# Reading a nanobody interface on a response regulator domain

The starting design is a 123-residue nanobody modelled against a response regulatory domain-containing protein. Every structure and every effect on binding described here is computed rather than measured.

Target sequence: MSSSIEHKTKRLLVVDDEYFNFEMLKAALASKFDVSYADSGQSCLASAIASPPDIILLDVCMPGLDGYDTCRMLKHTPETKNIPVVMVSGLESPSEKQAGFDAGCNAYVVKPFSVGALLEEINTVF

Starting design: EVQLVESGGGVVQPGGSLRLSCAASGFTFSNYNMYWYRQAAGIERELIASIFDDGEALYVDSVKGRFTISRDNSENTMYLQMNSLRAEDTGLYYCAALSTSRGPPPSEVPLYWGQGTLVTVSS

Predicted complex (target, then binder):
């Protein structure tokens, strides 16, 4: 039961309206992160205020509140504005990527991606 | 001491319009982000529109182009203009407020809520 040293695992919030996308990311990342899930921009904001993660992976194409607007809400909220946001998207044009950075994201990862490429981008925001 | 009071709800036909108001007191209104939520029967409250302290407004897809959120800091009031109303817009509409000020962390009340105003869209 005792442990000599307790490591603080970084907490990563996946925001994606499709549960299977979360499952795939959790499978890839759970060895390095404590992975949690929000299925919408609204639930993302609520979750991040209540239990701030160390990083957010944010899908862009979501119904209701899309990822660009979700990022704007996070960056306008004192409790969450300093949490790094990595956008994950199939939208790859320069203008679509720039829209992500204009909304305040810290990095932008285009689907499809390797786990290694994703981890490299995540490391750039720490 | 913080109070948010919604008004302007009522019964309207599909395609009609309503204007909701949220009167705020007990805090420095200009230092708050303001929100409209709605709750249909048997469903969780959903965010529908936001207006930040700098005046930037955001909307969910289902209301874009039909609803307009605004604020009047001199009157401590937020508004929601609802046009082209549909049956699915029926619900209890709540205003909410979140401070943009940094302060001592002990407050556990991050979001203040009104009591809601009922909007019914039916023929």
């Amino acid at each position: 039961m005792s442990s000599s040293i307790e490591h603080k695992t970084k907490r990563l919030l996946v925001v994606d309206d499709e549960y299977f996308n979360f499952e795939m990311l959790k499978a890839a990342l759970a060895s390095k992160f404590d992975v949690s899930y929000a299925d919408s921009g609204q639930s993302c904001l609520a979750s991040a205020i209540a239990s701030p993660p160390d990083i957010i992976l944010l899908d862009v194409c979501m119904p209701g509140l899309d990822g660009y607007d979700t990022c704007r809400m996070l960056k306008h909220t004192p409790e969450t504005k300093n949490i790094p946001v990595v956008m994950v998207s199939g939208l790859e044009s320069p203008s679509e990527k720039q829209a992500g950075f204009d909304a305040g994201c810290n990095a932008y990862v285009v689907k499809p991606f390797s786990v290694g490429a994703l981890l490299e981008e995540i490391n750039t925001v720490f | 001491e913080v109070q948010l009071v919604e008004s302007g709800g009522g019964v309207v036909q599909p395609g009609g319009s309503l204007r909701l108001s949220c009167a705020a007191s007990g805090f420095t209104f200009s230092n708050y982000n303001m929100y409209w939520y709605r709750q249909a029967a048997g469903i969780e409250r959903e965010l529908i529109a936001s207006i930040f302290d700098d005046g930037e407004a955001l909307y969910v897809d289902s209301v874009k182009g039909r609803f307009t959120i605004s604020r009047d800091n001199s009157e401590n009031t937020m508004y929601l203009q609802m046009n082209s109303l549909r049956a699915e817009d029926t619900g209890l509409y709540y205003c909410a407020a979140l401070s943009t000020s940094r302060g001592p962390p002990p407050s556990e009340v991050p979001l203040y809520w009104g009591q809601g105003t009922l909007v019914t869209v039916s023929s």

Residues are numbered sequentially along each chain, without an antibody numbering scheme. The binder's CDR1 and CDR2 sit against a target helix bearing Asp69, Arg72, Met73 and His76. Its framework meets target Gln42, Gly64 and Leu65, while CDR3 reaches target Ile49 and Thr77. Each variant is made from, and compared with, the best design so far, called the incumbent.

## CDR1 and CDR2 beside the helix

Binder Asp54, in CDR2, hydrogen-bonds to target His76. Is binding to the target enhanced by the p.Asp54Glu variant?

Prediction: No, greatly diminished. The variant has no reliable placement on the target, so its contacts cannot be read. Glutamate keeps the charge but adds a methylene, suggesting that reach matters for this hydrogen bond.

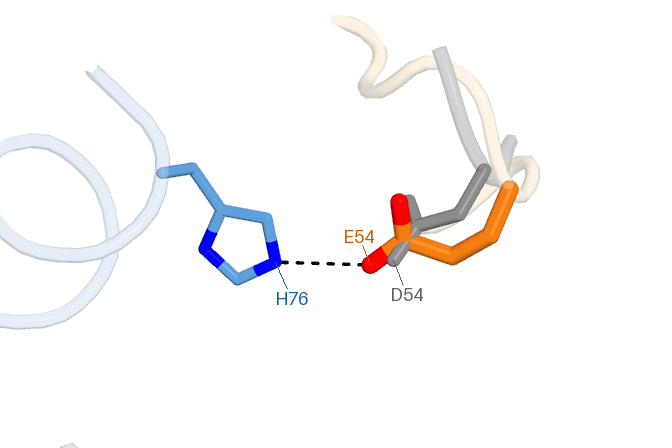
Close-up of p.Asp54Glu near target His76, with the old side chain gray, the new one orange and target residues blue. Each close-up shows one of several predicted models, with close polar atoms joined by dashes; the text goes by what most predictions agree on, which may be fewer bonds.

Binder Tyr35, in CDR1, rests against target Met73. Does p.Tyr35His reduce the binder's affinity?

Prediction: Yes, affinity seems to decrease sharply, and the binding geometry becomes uncertain. The smaller, more polar histidine may cover the methionine less well.

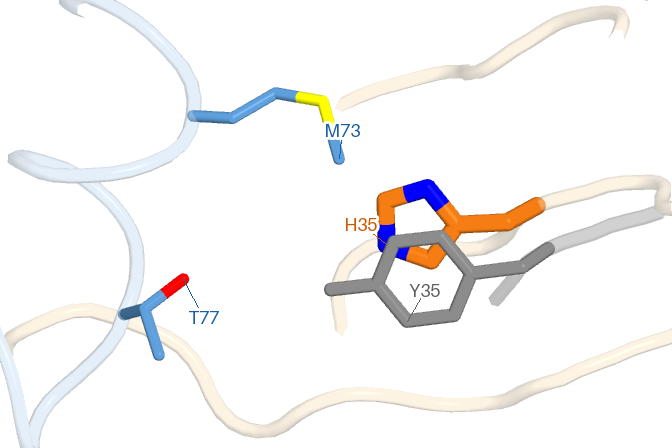
The p.Tyr35His substitution beside target Met73 and Thr77.

## Along CDR3

Binder Arg102 lies near the like charge of target Lys81, while binder Val109 makes no lasting contact. Are p.Arg102Pro and p.Val109Phe together a help, a hindrance, or neither for binding?

Prediction: A great help, and this variant becomes the incumbent. Pro102 has no consistent partner, but Phe109 lies against target Leu45, Ala46 and Ile49, and binder Pro106 now meets target Ile49 and Glu79. Binder Leu98 and Pro110 lose their packing, and binder Asp61 loses a hydrogen bond to the backbone of target Gly64. Covering a hydrophobic patch and relieving charge repulsion could both contribute, so neither substitution earns the credit alone.

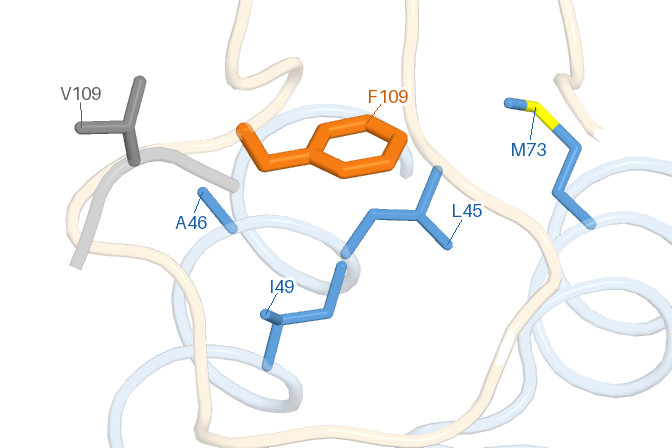
The p.Val109Phe substitution with target Leu45, Ala46, Ile49 and Met73, the earlier binder overlaid on the variant's pose.

## The packing face of CDR2

In the incumbent, binder Leu58 lies against target Asp69 and Arg72. In which direction does p.Leu58Arg shift affinity?

Prediction: Downward; affinity likely drops steeply. No dependable complex emerges. Although arginine could pair with Asp69, its length and its charge beside Arg72 may outweigh that attraction.

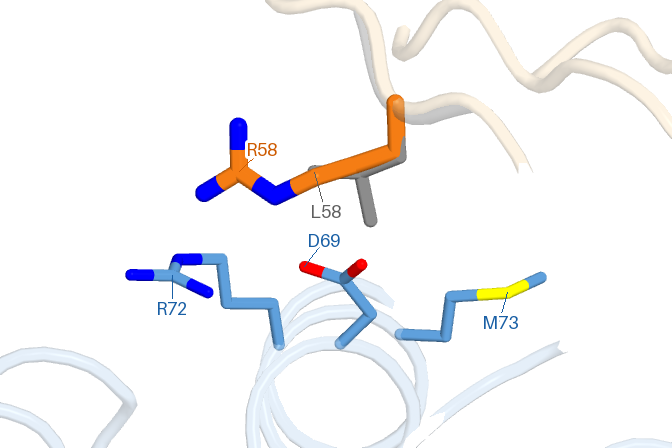
The p.Leu58Arg variant overlaid on the earlier pose, with target Asp69, Arg72 and Met73.

Binder Phe52 presses against target Met73 and His76. Does p.Phe52Leu weaken or strengthen binding?

Prediction: It weakens binding greatly, leaving the binder's position unresolved. Leucine is still hydrophobic, so the broad, flat ring is probably part of what suits this site.

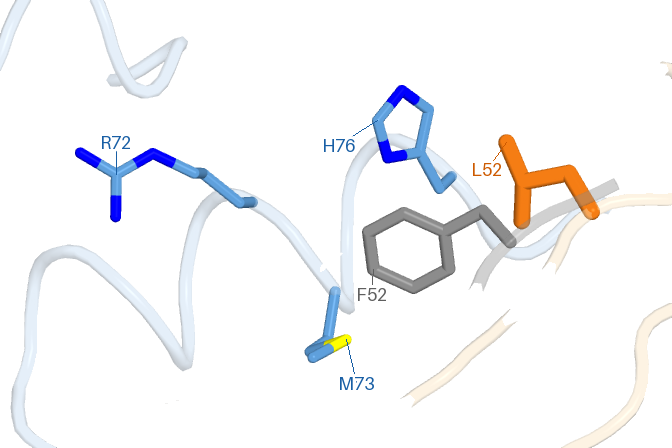
The p.Phe52Leu substitution facing target Arg72, Met73 and His76.

With p.Phe52His, a different ring replaces the phenylalanine that covers target Met73 and His76. Is this a better binder, a worse binder, or equivalent?

Prediction: A much worse binder, with no trustworthy placement. Taken with the leucine result, this suggests that the site needs a ring that is both large and nonpolar.

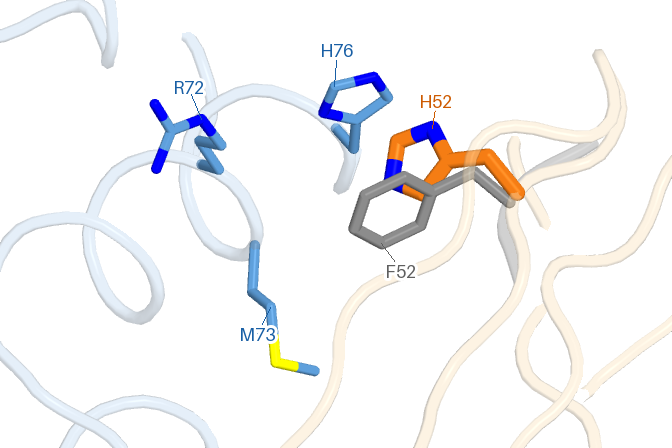
The p.Phe52His variant overlaid on the earlier pose, with target Arg72, Met73 and His76.

## The CDR3 rim and neighbouring loops

Binder Ser101 only grazes target Pro78, and binder Pro105 has no persistent contact. Is binding enhanced by the variant combining p.Ser101Leu and p.Pro105Tyr?

Prediction: No, severely diminished. The complex is too uncertain to inspect, and the sparse original contacts do not explain the loss. Either substitution might disturb the shape of CDR3.

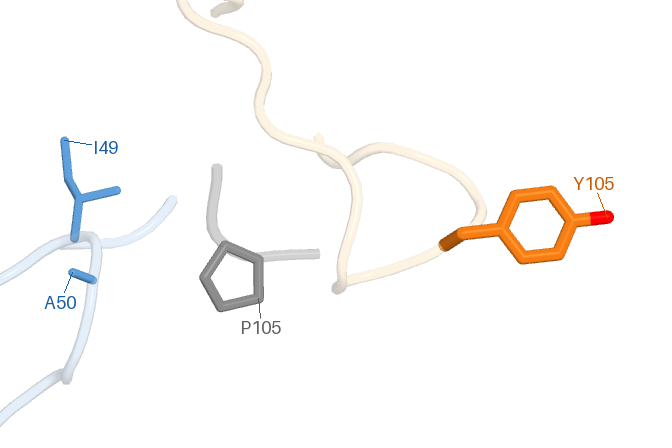
The p.Pro105Tyr substitution overlaid on the earlier pose, near target Ile49 and Ala50.

The substitution p.Pro105Trp changes only that proline, which has no regular partner on the target. Does it reduce affinity?

Prediction: Yes, affinity seems to decrease greatly, and no clear binding mode remains. Proline restricts the backbone, so it may hold the loop in shape. Tryptophan may also be too bulky here.

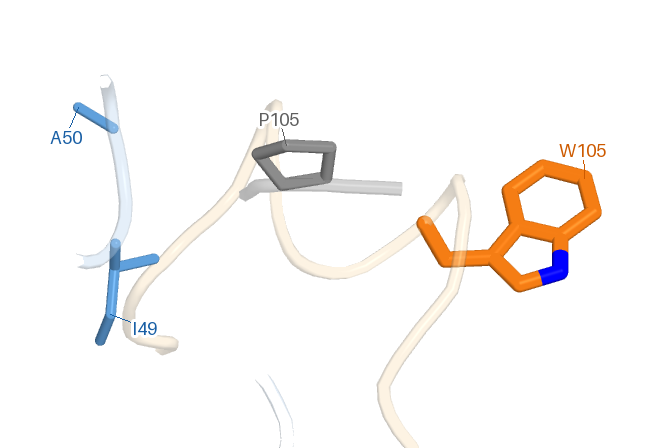
The p.Pro105Trp variant overlaid on the earlier pose, near target Ile49 and Ala50.

Binder Leu58 contacts target Asp69 and Arg72, while binder Ser101 brushes target Pro78. What is your verdict on p.Leu58Glu with p.Ser101Tyr: help, hindrance, or neither?

Prediction: A major hindrance, with no credible docked arrangement. Glutamate might repel Asp69, or tyrosine might crowd the rim, and this pairing cannot separate the two.

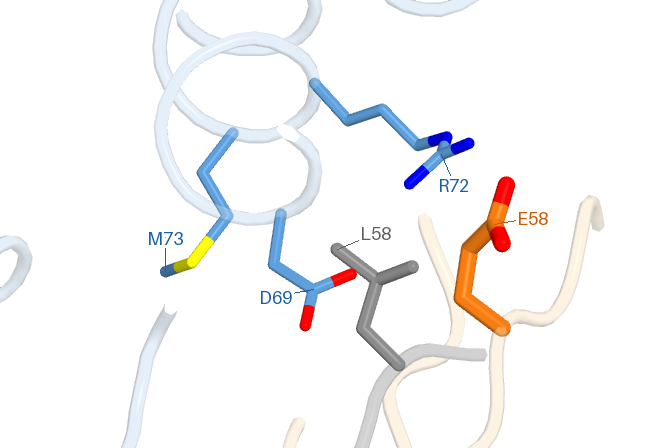
The p.Leu58Glu substitution beside target Asp69, Arg72 and Met73.

Binder Asn33, in CDR1, hydrogen-bonds to the backbone of target His76. Which way does p.Asn33His move affinity?

Prediction: Downward; affinity likely falls a long way. The new contacts cannot be assigned. Histidine can form hydrogen bonds too, but its ring may not reproduce the geometry of the compact amide.

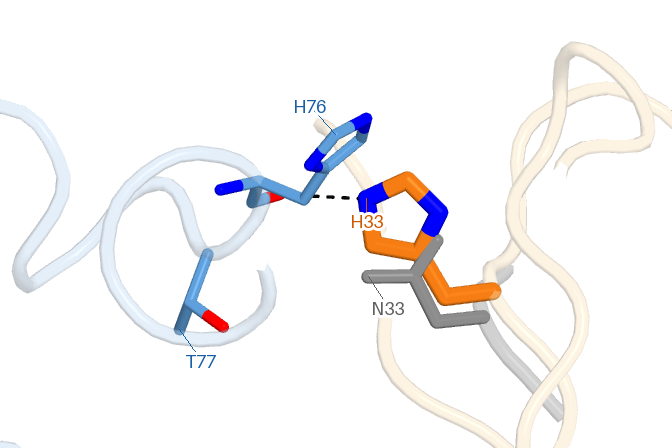
The p.Asn33His substitution next to target His76 and Thr77.

Binder Thr100, in CDR3, makes glancing contact with target Pro78. Does p.Thr100Leu weaken or strengthen binding?

Prediction: It weakens binding markedly, and the binder finds no well-defined seat. There may be too little room for a longer side chain.

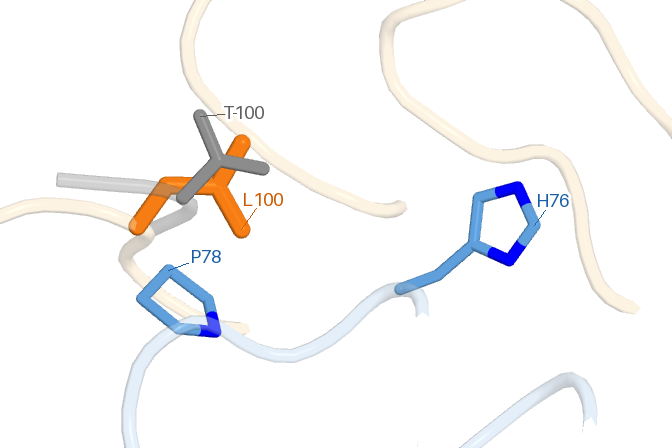
The p.Thr100Leu substitution near target His76 and Pro78.

Back in CDR2, p.Leu58Gln replaces the leucine lying against target Asp69 and Arg72 with a neutral amide. Better binder, worse binder, or equivalent?

Prediction: A far worse binder, whose orientation is uncertain. Since glutamine is uncharged, repulsion cannot explain every loss at this position. Nonpolar packing against the target's side chains probably matters.

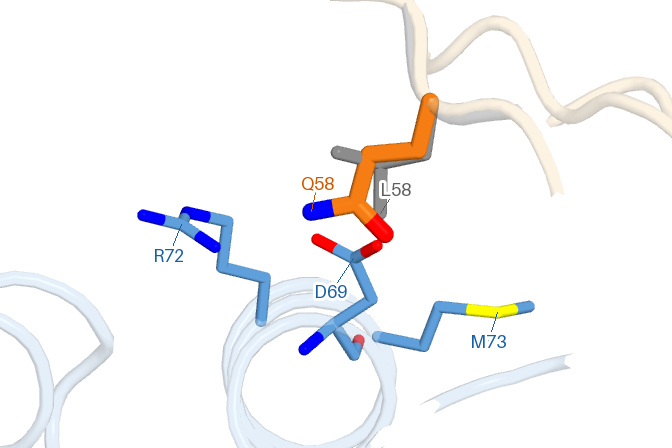
The p.Leu58Gln variant overlaid on the earlier pose, with target Asp69, Arg72 and Met73.

The substitution p.Thr100Ala shortens the binder threonine that skims target Pro78. Is binding enhanced?

Prediction: Yes, enhanced, and Ala100 joins Pro102 and Phe109 in the incumbent. Alanine still only brushes Pro78, so the contacts do not explain the gain. Together with the leucine result, it suggests that a small residue lets the loop settle more easily.

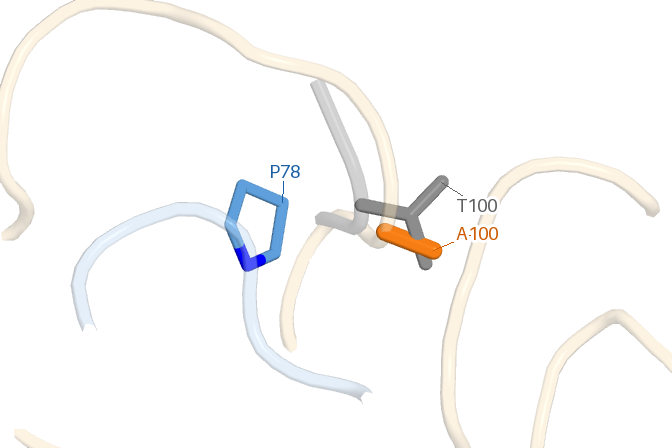
The p.Thr100Ala substitution beside target Pro78.

Binder Pro105 now lightly touches target Glu79, and binder Phe109 covers target Leu45, Ala46 and Ile49. Does combining p.Pro105Tyr with p.Phe109Val reduce affinity?

Prediction: Yes, affinity seems to decrease steeply. Neither Tyr105 nor Val109 keeps a stable contact with the target. Uncovering the hydrophobic patch is a plausible cause, but so is replacing the proline.

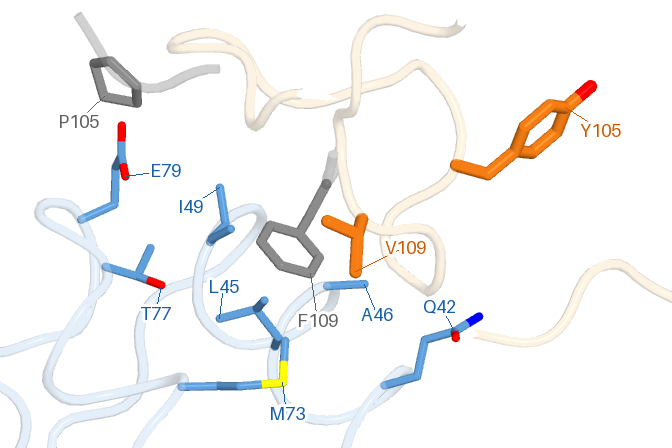
The p.Phe109Val and p.Pro105Tyr substitutions with target Gln42, Leu45, Ala46, Ile49, Met73, Thr77 and Glu79.

## The target helix from Asp69 to His76

Binder Asn33 hydrogen-bonds to the backbone of target His76, and binder Leu58 now meets target Asp69, Arg72 and Met73. Are p.Asn33Asp and p.Leu58Tyr together a help, a hindrance, or neither?

Prediction: A serious hindrance, leaving no convincing complex. Aspartate lacks asparagine's hydrogen-bond donor, and tyrosine may be too large against the helix. Either or both could be responsible.

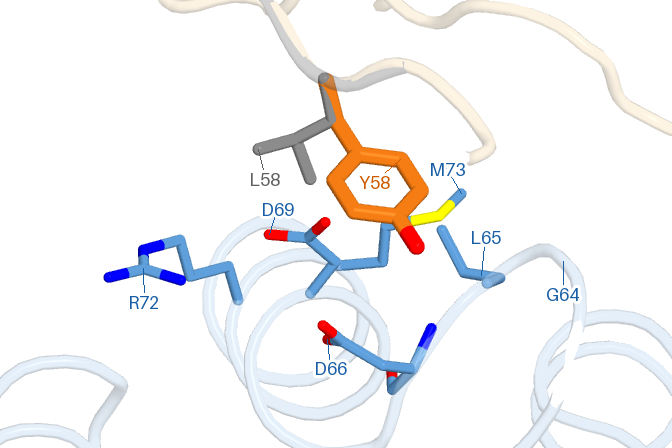
The p.Leu58Tyr substitution overlaid on the earlier pose, with target Gly64, Leu65, Asp66, Asp69, Arg72 and Met73.

The substitution p.Leu58Val changes the same leucine, which rests on target Asp69, Arg72 and Met73. In which direction does affinity shift?

Prediction: Upward; affinity likely rises, and this variant becomes the incumbent. Val58 keeps the same partners. Binder Phe52 gains contact with target Arg72, binder Asp61 regains its hydrogen bond to the backbone of target Gly64, and binder Glu56 loses one to target His76. A shorter side chain that stays nonpolar may let its neighbours fit more closely.

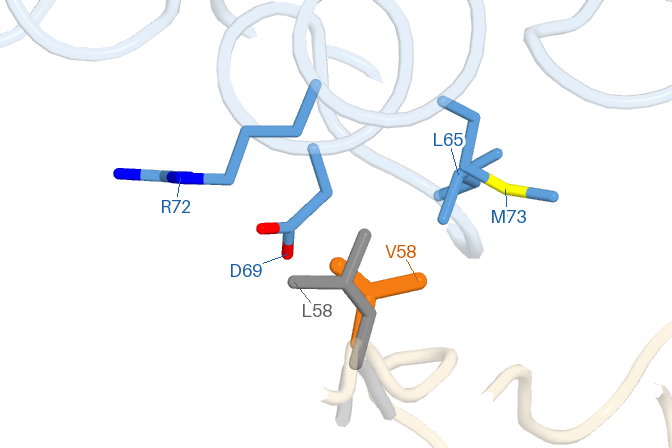
The p.Leu58Val substitution among target Leu65, Asp69, Arg72 and Met73.

## The whole interface

The best design carries p.Leu58Val, p.Thr100Ala, p.Arg102Pro and p.Val109Phe, and is predicted to bind far better than the starting design.

Final design: EVQLVESGGGVVQPGGSLRLSCAASGFTFSNYNMYWYRQAAGIERELIASIFDDGEAVYVDSVKGRFTISRDNSENTMYLQMNSLRAEDTGLYYCAALSASPGPPPSEFPLYWGQGTLVTVSS

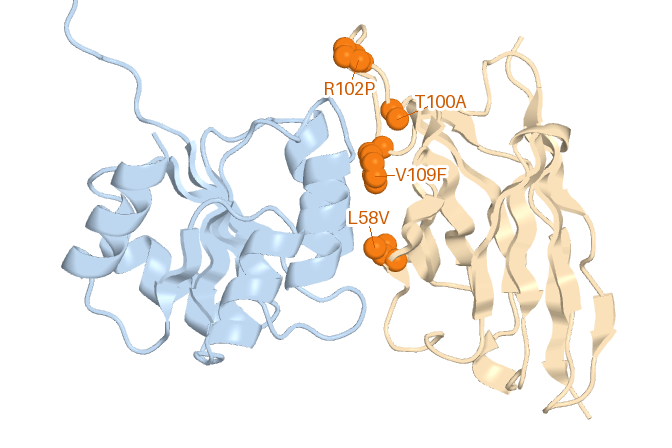
The final complex, with the target pale blue, the binder pale orange and side chains that differ from the start as orange spheres.

Around target Met73 and His76, the predictions favor large aromatic rings at binder Tyr35 and Phe52, short hydrogen-bonding side chains at Asn33 and Asp54, and a compact aliphatic residue at 58. In CDR3 they favor a small residue at 100, proline at 105, and Pro102 together with Phe109, whose ring covers target Leu45 and Ile49.

Other modelled contacts support the interface but are not probed by any substitution. Binder Glu56 and Lys64 form salt bridges with target Arg72 and Asp69, respectively. Binder Arg45 and Leu47 hold target Gln42 through their backbones, while binder Val60 and Asp61 meet the loop around target Gly64.

The predictions argue against long polar or charged side chains at binder position 58, added bulk at 100, and large aromatics at 105. They also discourage the seemingly conservative substitutions tried at 33, 35, 52 and 54, where size and shape appear to matter as much as chemical class.